A helical minibinder against a phage integrase SAM-like domain

The starting design was a 71-residue helical minibinder that lay against its target, an N-terminal phage integrase SAM-like domain-containing protein from Bacillota, mainly through its first two helices.

Target sequence: MTFADFIQLYMKDFEERVKPSTKANKVHPIELKIILFFGKKVLEGIKPTDVHKWQNELKNYRNKNSEGYSETYLRSINNQLTAIFNYAVKYYGLKENPCHKAGTSL

Starting design: DDALDEIADLFEQSDEAGQEAFYELVFSMNRTDDDGSLERVYNALSKEYPDIADKISKVFKLLLKYRRERR

Co-folded model of the target and the binder:
């Protein structure tokens, strides 16, 4: 099962628990970045080094005005990815959360 | 990733049907590295949702730009 296949199941589970107005807010730049970076990877094959590489990409990103993401936003992104993998460990048979061994505190 | 920020803006401007079409493009991009396969999905979505075909085209082009930047 790829990460993209898993995230569709994850999002469906939250759709059943979330009000329609909150549902409209589920399409955040955070979710797009997560889906597009990890989506082709096999869920069980995602390693702490993959997470670390992704975190570094986000930290180094600069927009057209040479502005980076705020520390609060980076922390929110990391928290959301951690929660997604915790859900996979708890309900979908993933052995361990790769975010726990990535070695960064965004 | 200016492209991802632009895609997010298009999502925010769109109703539920538009957002579902944009999700299909995003997930299709993750299912294959083949630009032709993504283009076939884009064409099918444009036929299914003619009222938002211009926005679907913009999302498709931005996804291709995003993929090119990461190659």
């Amino acid at each position: 099962m790829t990460f993209a296949d898993f995230i569709q199941l994850y999002m469906k589970d939250f759709e059943e628990r979330v009000k329609p107005s909150t549902k409209a807010n589920k399409v955040h730049p955070i979710e797009l970045k997560i889906i597009l970076f990890f989506g082709k990877k096999v869920l069980e094959g995602i390693k702490p080094t993959d997470v670390h590489k992704w975190q570094n990409e986000l930290k180094n990103y600069r927009n057209k005005n040479s502005e980076g993401y705020s520390e609060t936003y980076l922390r929110s992104i990391n928290n959301q990815l951690t929660a997604i993998f915790n859900y996979a460990v708890k309900y979908y048979g993933l052995k361990e959360n790769p975010c726990h061994k990535a070695g960064t505190s965004l | 990733d200016d492209a991802l920020d632009e895609i997010a803006d298009l999502f925010e401007q769109s109703d539920e049907a538009g957002q579902e079409a944009f999700y299909e493009l995003v997930f299709s991009m993750n299912r294959t590295d083949d630009d032709g396969s993504l283009e076939r999905v884009y064409n099918a979505l444009s036929k299914e949702y003619p009222d938002i075909a211009d926005k679907i085209s913009k999302v498709f082009k931005l996804l291709l730009k995003y993929r090119r930047e990461r190659r």

The binder's L4, I7, F11, Y23, V26 and F27 covered a largely hydrophobic target surface that included M11, L32, I35 and L36, and its fourth helix also reached L36. Around the edge, binder E16, D33 and R70 formed salt bridges with target K23, K40 and E57, respectively. All structures here were generated by a model, and all binding effects were computed from them rather than measured.

The first round combined D1L, D5W, Y23K and N30R, and the resulting complex was predicted to be looser than the starting one. Binder Y23 had rested on target M11 and V27, and N30 on target I35, L36 and G39. Positive charges may have suited those nonpolar surroundings poorly, but the model could not place the variant reliably, and no single change could be blamed.

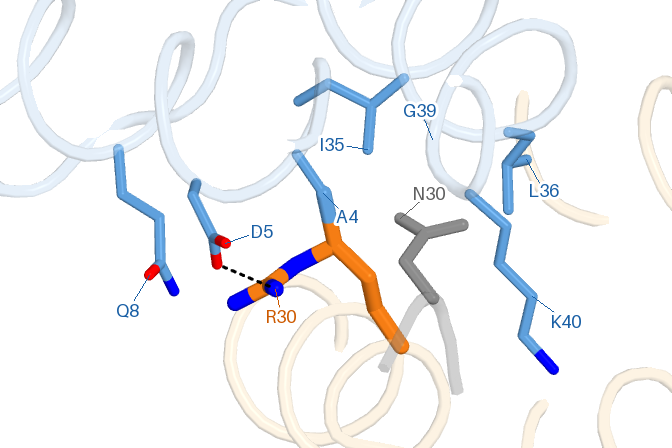
N30R near target I35, L36, G39 and K40, with the old side chain in gray, the new one in orange and target residues in blue. These views use one predicted model apiece and draw its polar contacts as dashes; the description keeps to bonds found in a majority of the models.

N30Y, tried alone in round two, appeared to impair predicted binding. The asparagine had hydrogen-bonded to the backbone of target I35. A tyrosine ring may have been too bulky so close to the target's main chain, though there was no dependable pose to check this against.

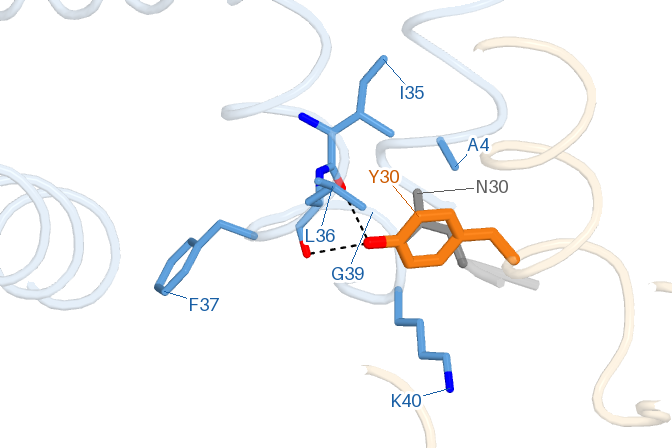
N30Y beside target A4, I35, L36 and G39.

In the model, round three's N30L left the binder far better at binding the target. The leucine gave up the backbone hydrogen bond, stayed against target L36 and G39, and reached A4 and K40. I would infer that this spot favored a medium-sized aliphatic side chain over an amide or a large ring. Elsewhere, binder D5 gained a hydrogen bond to target Y69, and binder Y23 one to the backbone of target I30. This became the working design.

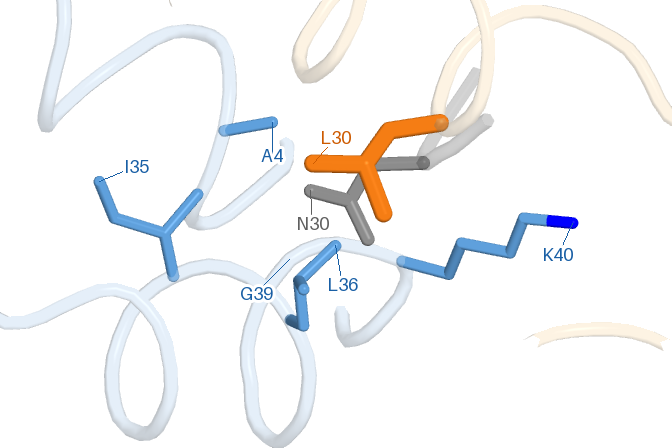
N30L among target A4, I35, L36, G39 and K40.

With I7T, Y23R and F27H in round four, the modelled complex was likely much looser than with the working design. Binder I7 had touched target L32, Y23 had covered target M11 and I35, and F27 had lain across target A4, I7, Q8, M11 and I35. Making them all more polar probably stripped away much of the hydrophobic core, and no trustworthy pose emerged.

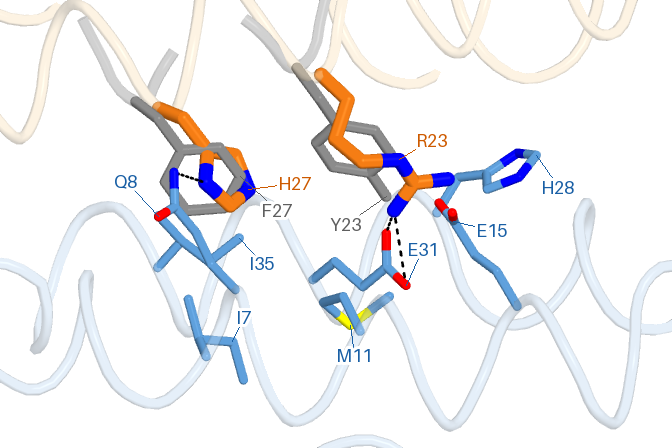
F27H and Y23R with target I7, Q8, M11 and I35.

Round five brought D2Y, L30R and R31H, which appeared to impair predicted binding severely. They replaced the binder's hydrogen-bonding partners for target Y61 and Q8, along with the leucine between them on target L36 and G39. The model again failed to settle on a pose. Both variants with arginine at binder position 30 had now fared poorly, although each carried other changes.

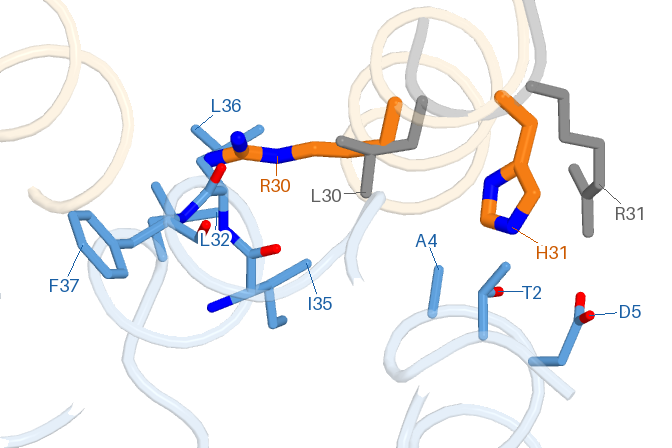
L30R and R31H, laid onto the earlier design's pose, near target A4, D5, I35 and L36.

In this model, L63Y in round six made the binder much worse at binding. The leucine had only grazed target L36, and the tyrosine only grazed K40, but the whole binder shifted. Binder I7 and L30 lost their hold on target L32 and L36, and binder D1 came near the like-charged target E57. The larger ring presumably could not fit without disturbing the surrounding packing.

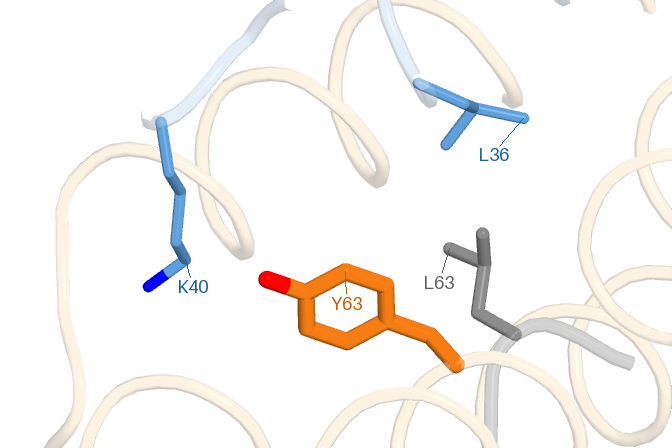
L63Y with target L36 and K40.

The complex bearing D5Q, in round seven, was predicted to be about as tight as with the working design. The aspartate had formed a salt bridge with target K33 and a hydrogen bond with Y69, and the glutamine hydrogen-bonded to both. A neutral polar group therefore seemed adequate here, but the aspartate was retained.

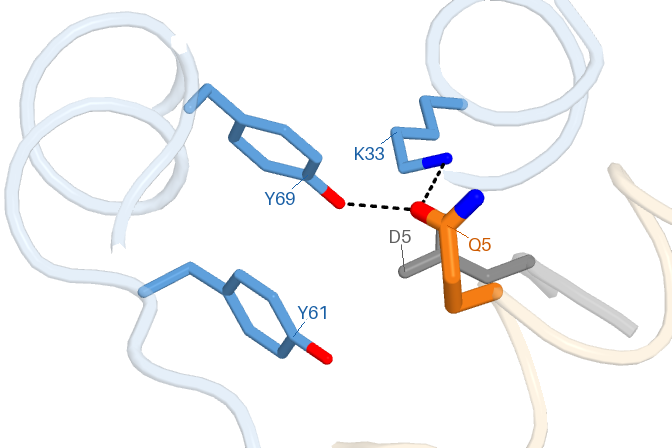
D5Q with target K33, Y61 and Y69.

R31Q in round eight appeared to weaken modelled binding. The arginine had hydrogen-bonded to target Q8, whereas the glutamine found no lasting partner, perhaps for lack of reach. Binder Y23 also lost its contacts with target I30 and I35, so the effect may have spread along the helix.

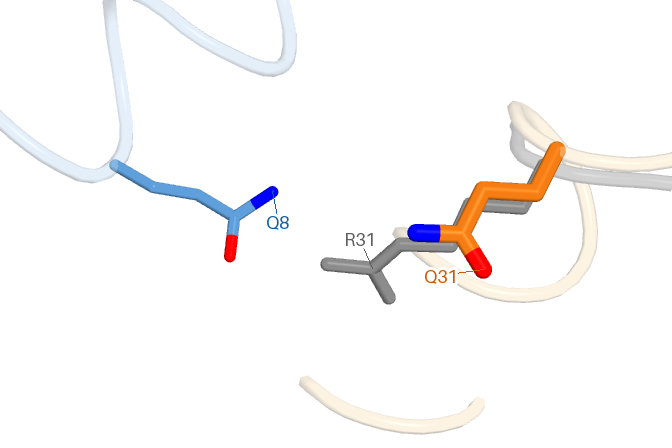
R31Q and target Q8.

In the model, round nine's D33E left the binder worse at binding. Either acid formed the salt bridge with target K40, so the local contacts did not explain the result. The one loss was some distance away, in the hydrogen bond from binder Y23 to the target's I30 backbone.

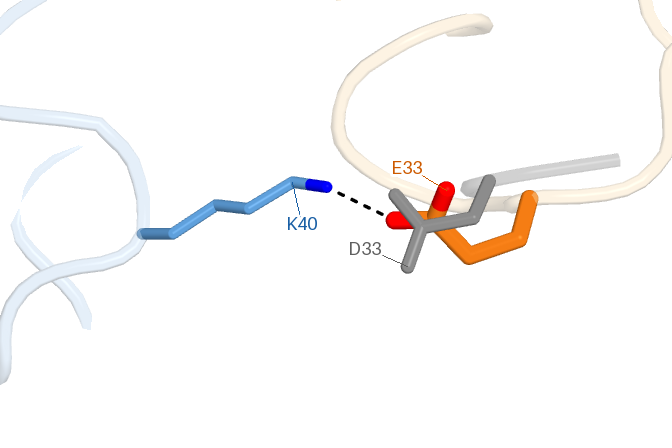
D33E and target K40.

Round ten combined L4Y, I7M and R70Y, and the computed complex was likely looser. The tyrosine at binder position 4 covered target K33 and L36 as the leucine had, but the methionine only brushed L32, where the isoleucine had packed. The salt bridge to target E57 disappeared, and binder V26 and L30 came off target L36. Any of these losses could have contributed.

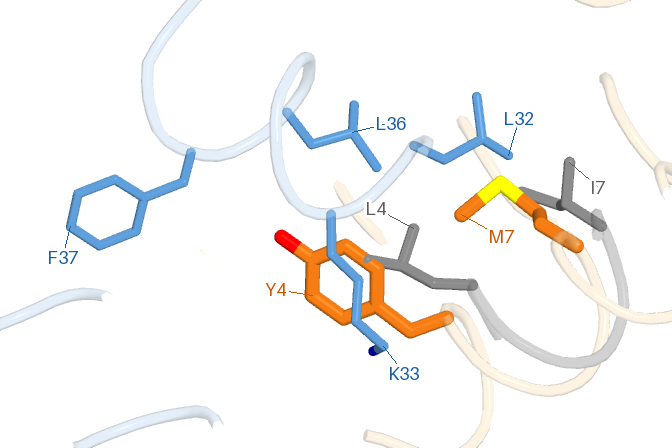
L4Y and I7M near target L32, K33, L36 and F37.

R70F alone, in round eleven, appeared to impair predicted binding. The phenylalanine found target F37 but could not replace the salt bridge to E57, and hydrogen bonds to target Y61, Y69 and I30 went too. The charge pair seemed to be worth more than an aromatic contact at this edge.

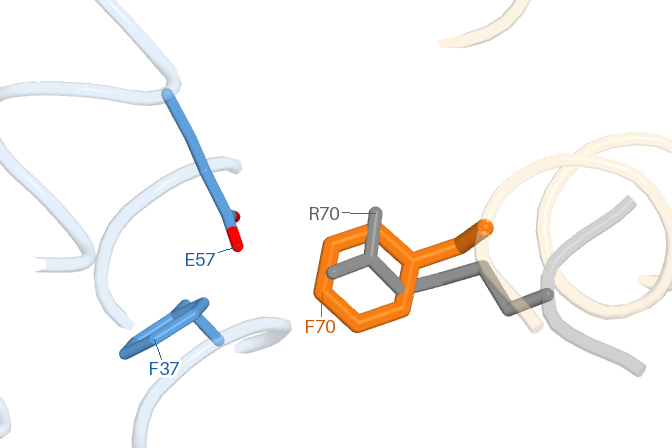
R70F with target F37 and E57.

In this model, the twelfth round's D5E, A8E, S28A and R31K made the binder better at binding. Binder E5 preserved the links to target K33 and Y69, and its longer side chain lay against Y61 and Y69. Where the alanine had scarcely reached target L32, binder E8 packed against L32 and K33 and added a salt bridge to K33, despite sitting near the acidic target E31. Binder K31 still hydrogen-bonded to target Q8, and A28 had no regular contact. The glutamates were the plausible source of the gain, though neither was tested alone. All four changes entered the working design.

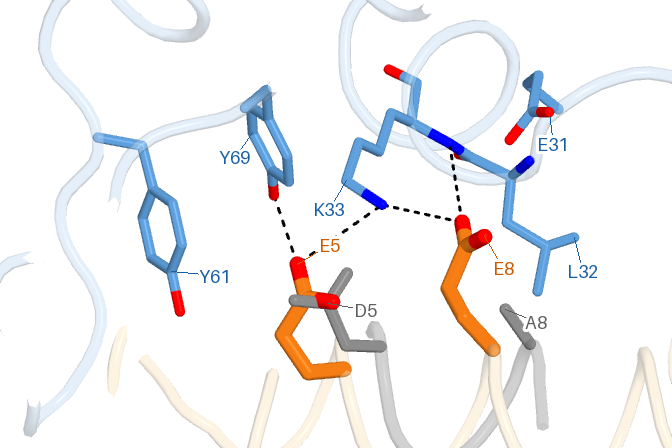
D5E and A8E with target E31, L32, K33, Y61 and Y69.

The complex with E5D, Y23F and K31R, in round thirteen, was predicted to be looser than with that new working design. Binder D5 kept its polar contacts but left target Y61, and R31 only skimmed target Q8. The phenylalanine still covered target M11, L32 and I35, but had no hydroxyl to offer the I30 backbone. That hydrogen bond may have mattered, although the two reversions could also account for the decline.

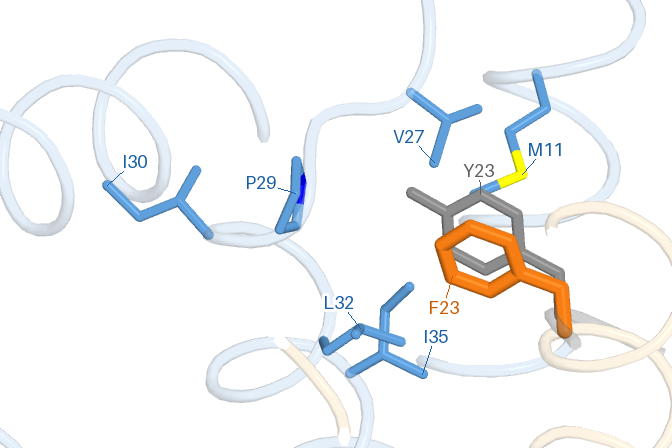
Y23F among target M11, V27, I30, L32 and I35.

F11E in round fourteen appeared to damage predicted binding badly. The phenylalanine had sat on target P29 and L32, while the glutamate made only glancing contact with L32. Binder E5 also lost target K33 and Y69. A carboxylate is costly to strip of water, and this nonpolar patch probably offered nothing in return.

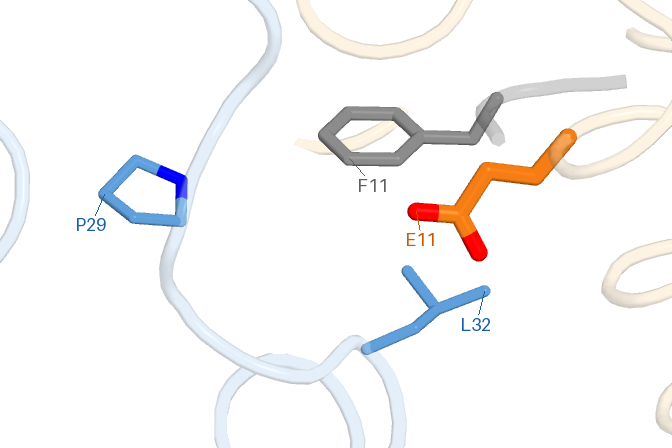
F11E beside target P29 and L32.

In the model, D1L, E5V and Y66F in round fifteen left the binder worse at binding. Binder L1 and F66 both gained packing on target F37, but V5 kept only Y61, giving up the salt bridge to K33 and the hydrogen bond to Y69. The added hydrophobic contact apparently did not make up for those polar losses.

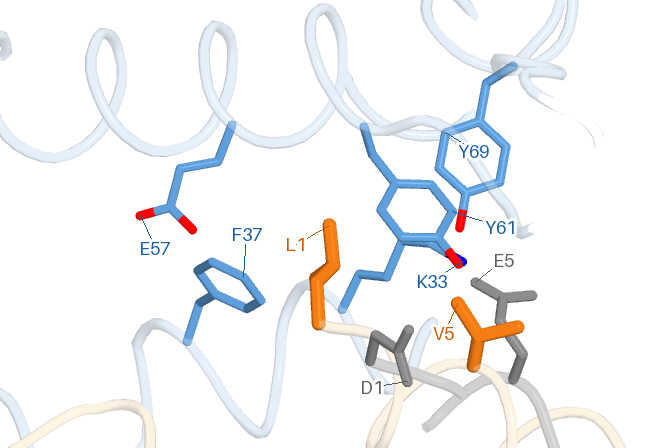
E5V and D1L with target K33, F37, Y61 and Y69.

With F11I, F27L, D33Y and R70H in round sixteen, the modelled complex was likely far looser. Binder L27 held target A4 and Q8 but no longer reached I7, M11 or I35, and binder I11 kept target L32 but lost P29. Binder Y33 merely leaned on target K40 in place of the salt bridge, and H70 found no regular partner. Core and rim both suffered, and their shares could not be separated.

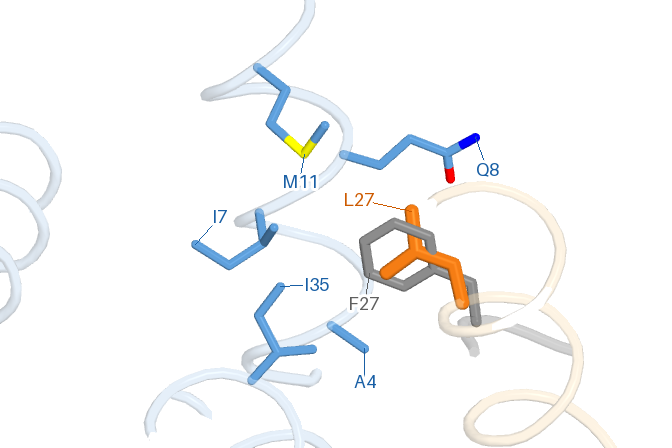
F27L with target A4, I7, Q8, M11 and I35.

F11V in round seventeen appeared to have little effect on predicted binding. The valine lost target P29 and hardly reached L32, while binder V26 picked up L32 and Y23 gained target H28. Set beside the glutamate result, this suggested that nonpolar character mattered more at binder position 11 than the ring itself. The phenylalanine stayed in the working design.

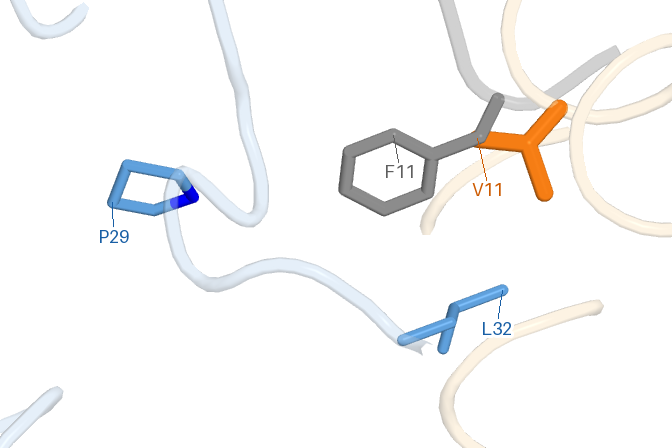
F11V beside target P29 and L32.

In this model, round eighteen's E24K, Y42R and K65E left the binder better at binding. None of these positions made persistent contact with the target before or after, so the contacts offered no explanation. An effect on the binder's own helices or its charge distribution was possible but untested. All three changes were kept.

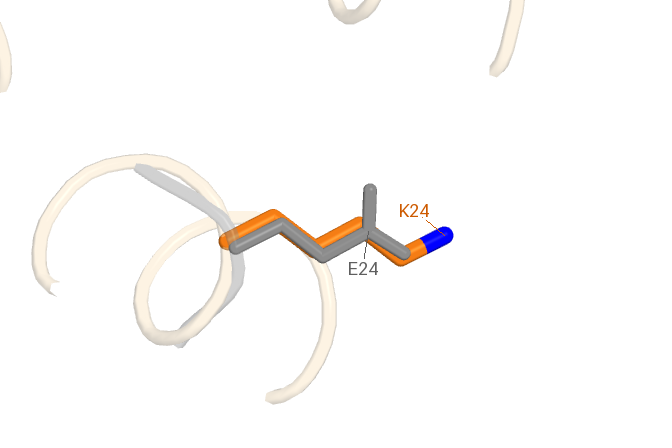
E24K, with no target residue close enough to be drawn.

That design was the best of the run. It carried D5E, A8E, E24K, S28A, N30L, R31K, Y42R and K65E, had a confidently modelled interface, and was predicted to bind far better than the starting design.

Final design: DDALEEIEDLFEQSDEAGQEAFYKLVFAMLKTDDDGSLERVRNALSKEYPDIADKISKVFKLLLEYRRERR

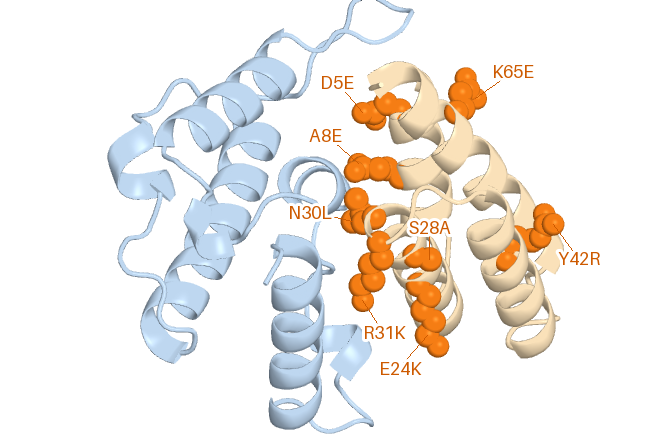
The final complex, with the target in pale blue, the binder in pale orange and the side chains that differ from the start as orange spheres.

For this target, the predictions favored a hydrophobic core built on the binder's second helix. Leucine at binder position 30, against target A4, I35, G39 and K40, was the one change shown to help by itself. Beside it, the best designs kept F27 spread over target A4, I7, Q8, M11 and I35, and Y23 with its ring on target M11, L32 and I35 and its hydroxyl on the I30 backbone, though neither position was varied alone. Binder V26, L63 and Y66 covered target L36, and position 11 needed a nonpolar side chain near target L32, with valine serving about as well as phenylalanine.

At the rim, the predictions favored polar partners: glutamates at binder positions 5 and 8 around target K33, a long basic side chain at 31 for target Q8, aspartate at 33 for target K40, and arginine at 70 for target E57. They argued against tyrosine at binder positions 30 and 63, an acid at 11 and, less certainly, positive charges at 23 and 30. They also argued against trading the rim's salt bridges and hydrogen bonds for extra hydrophobic contact.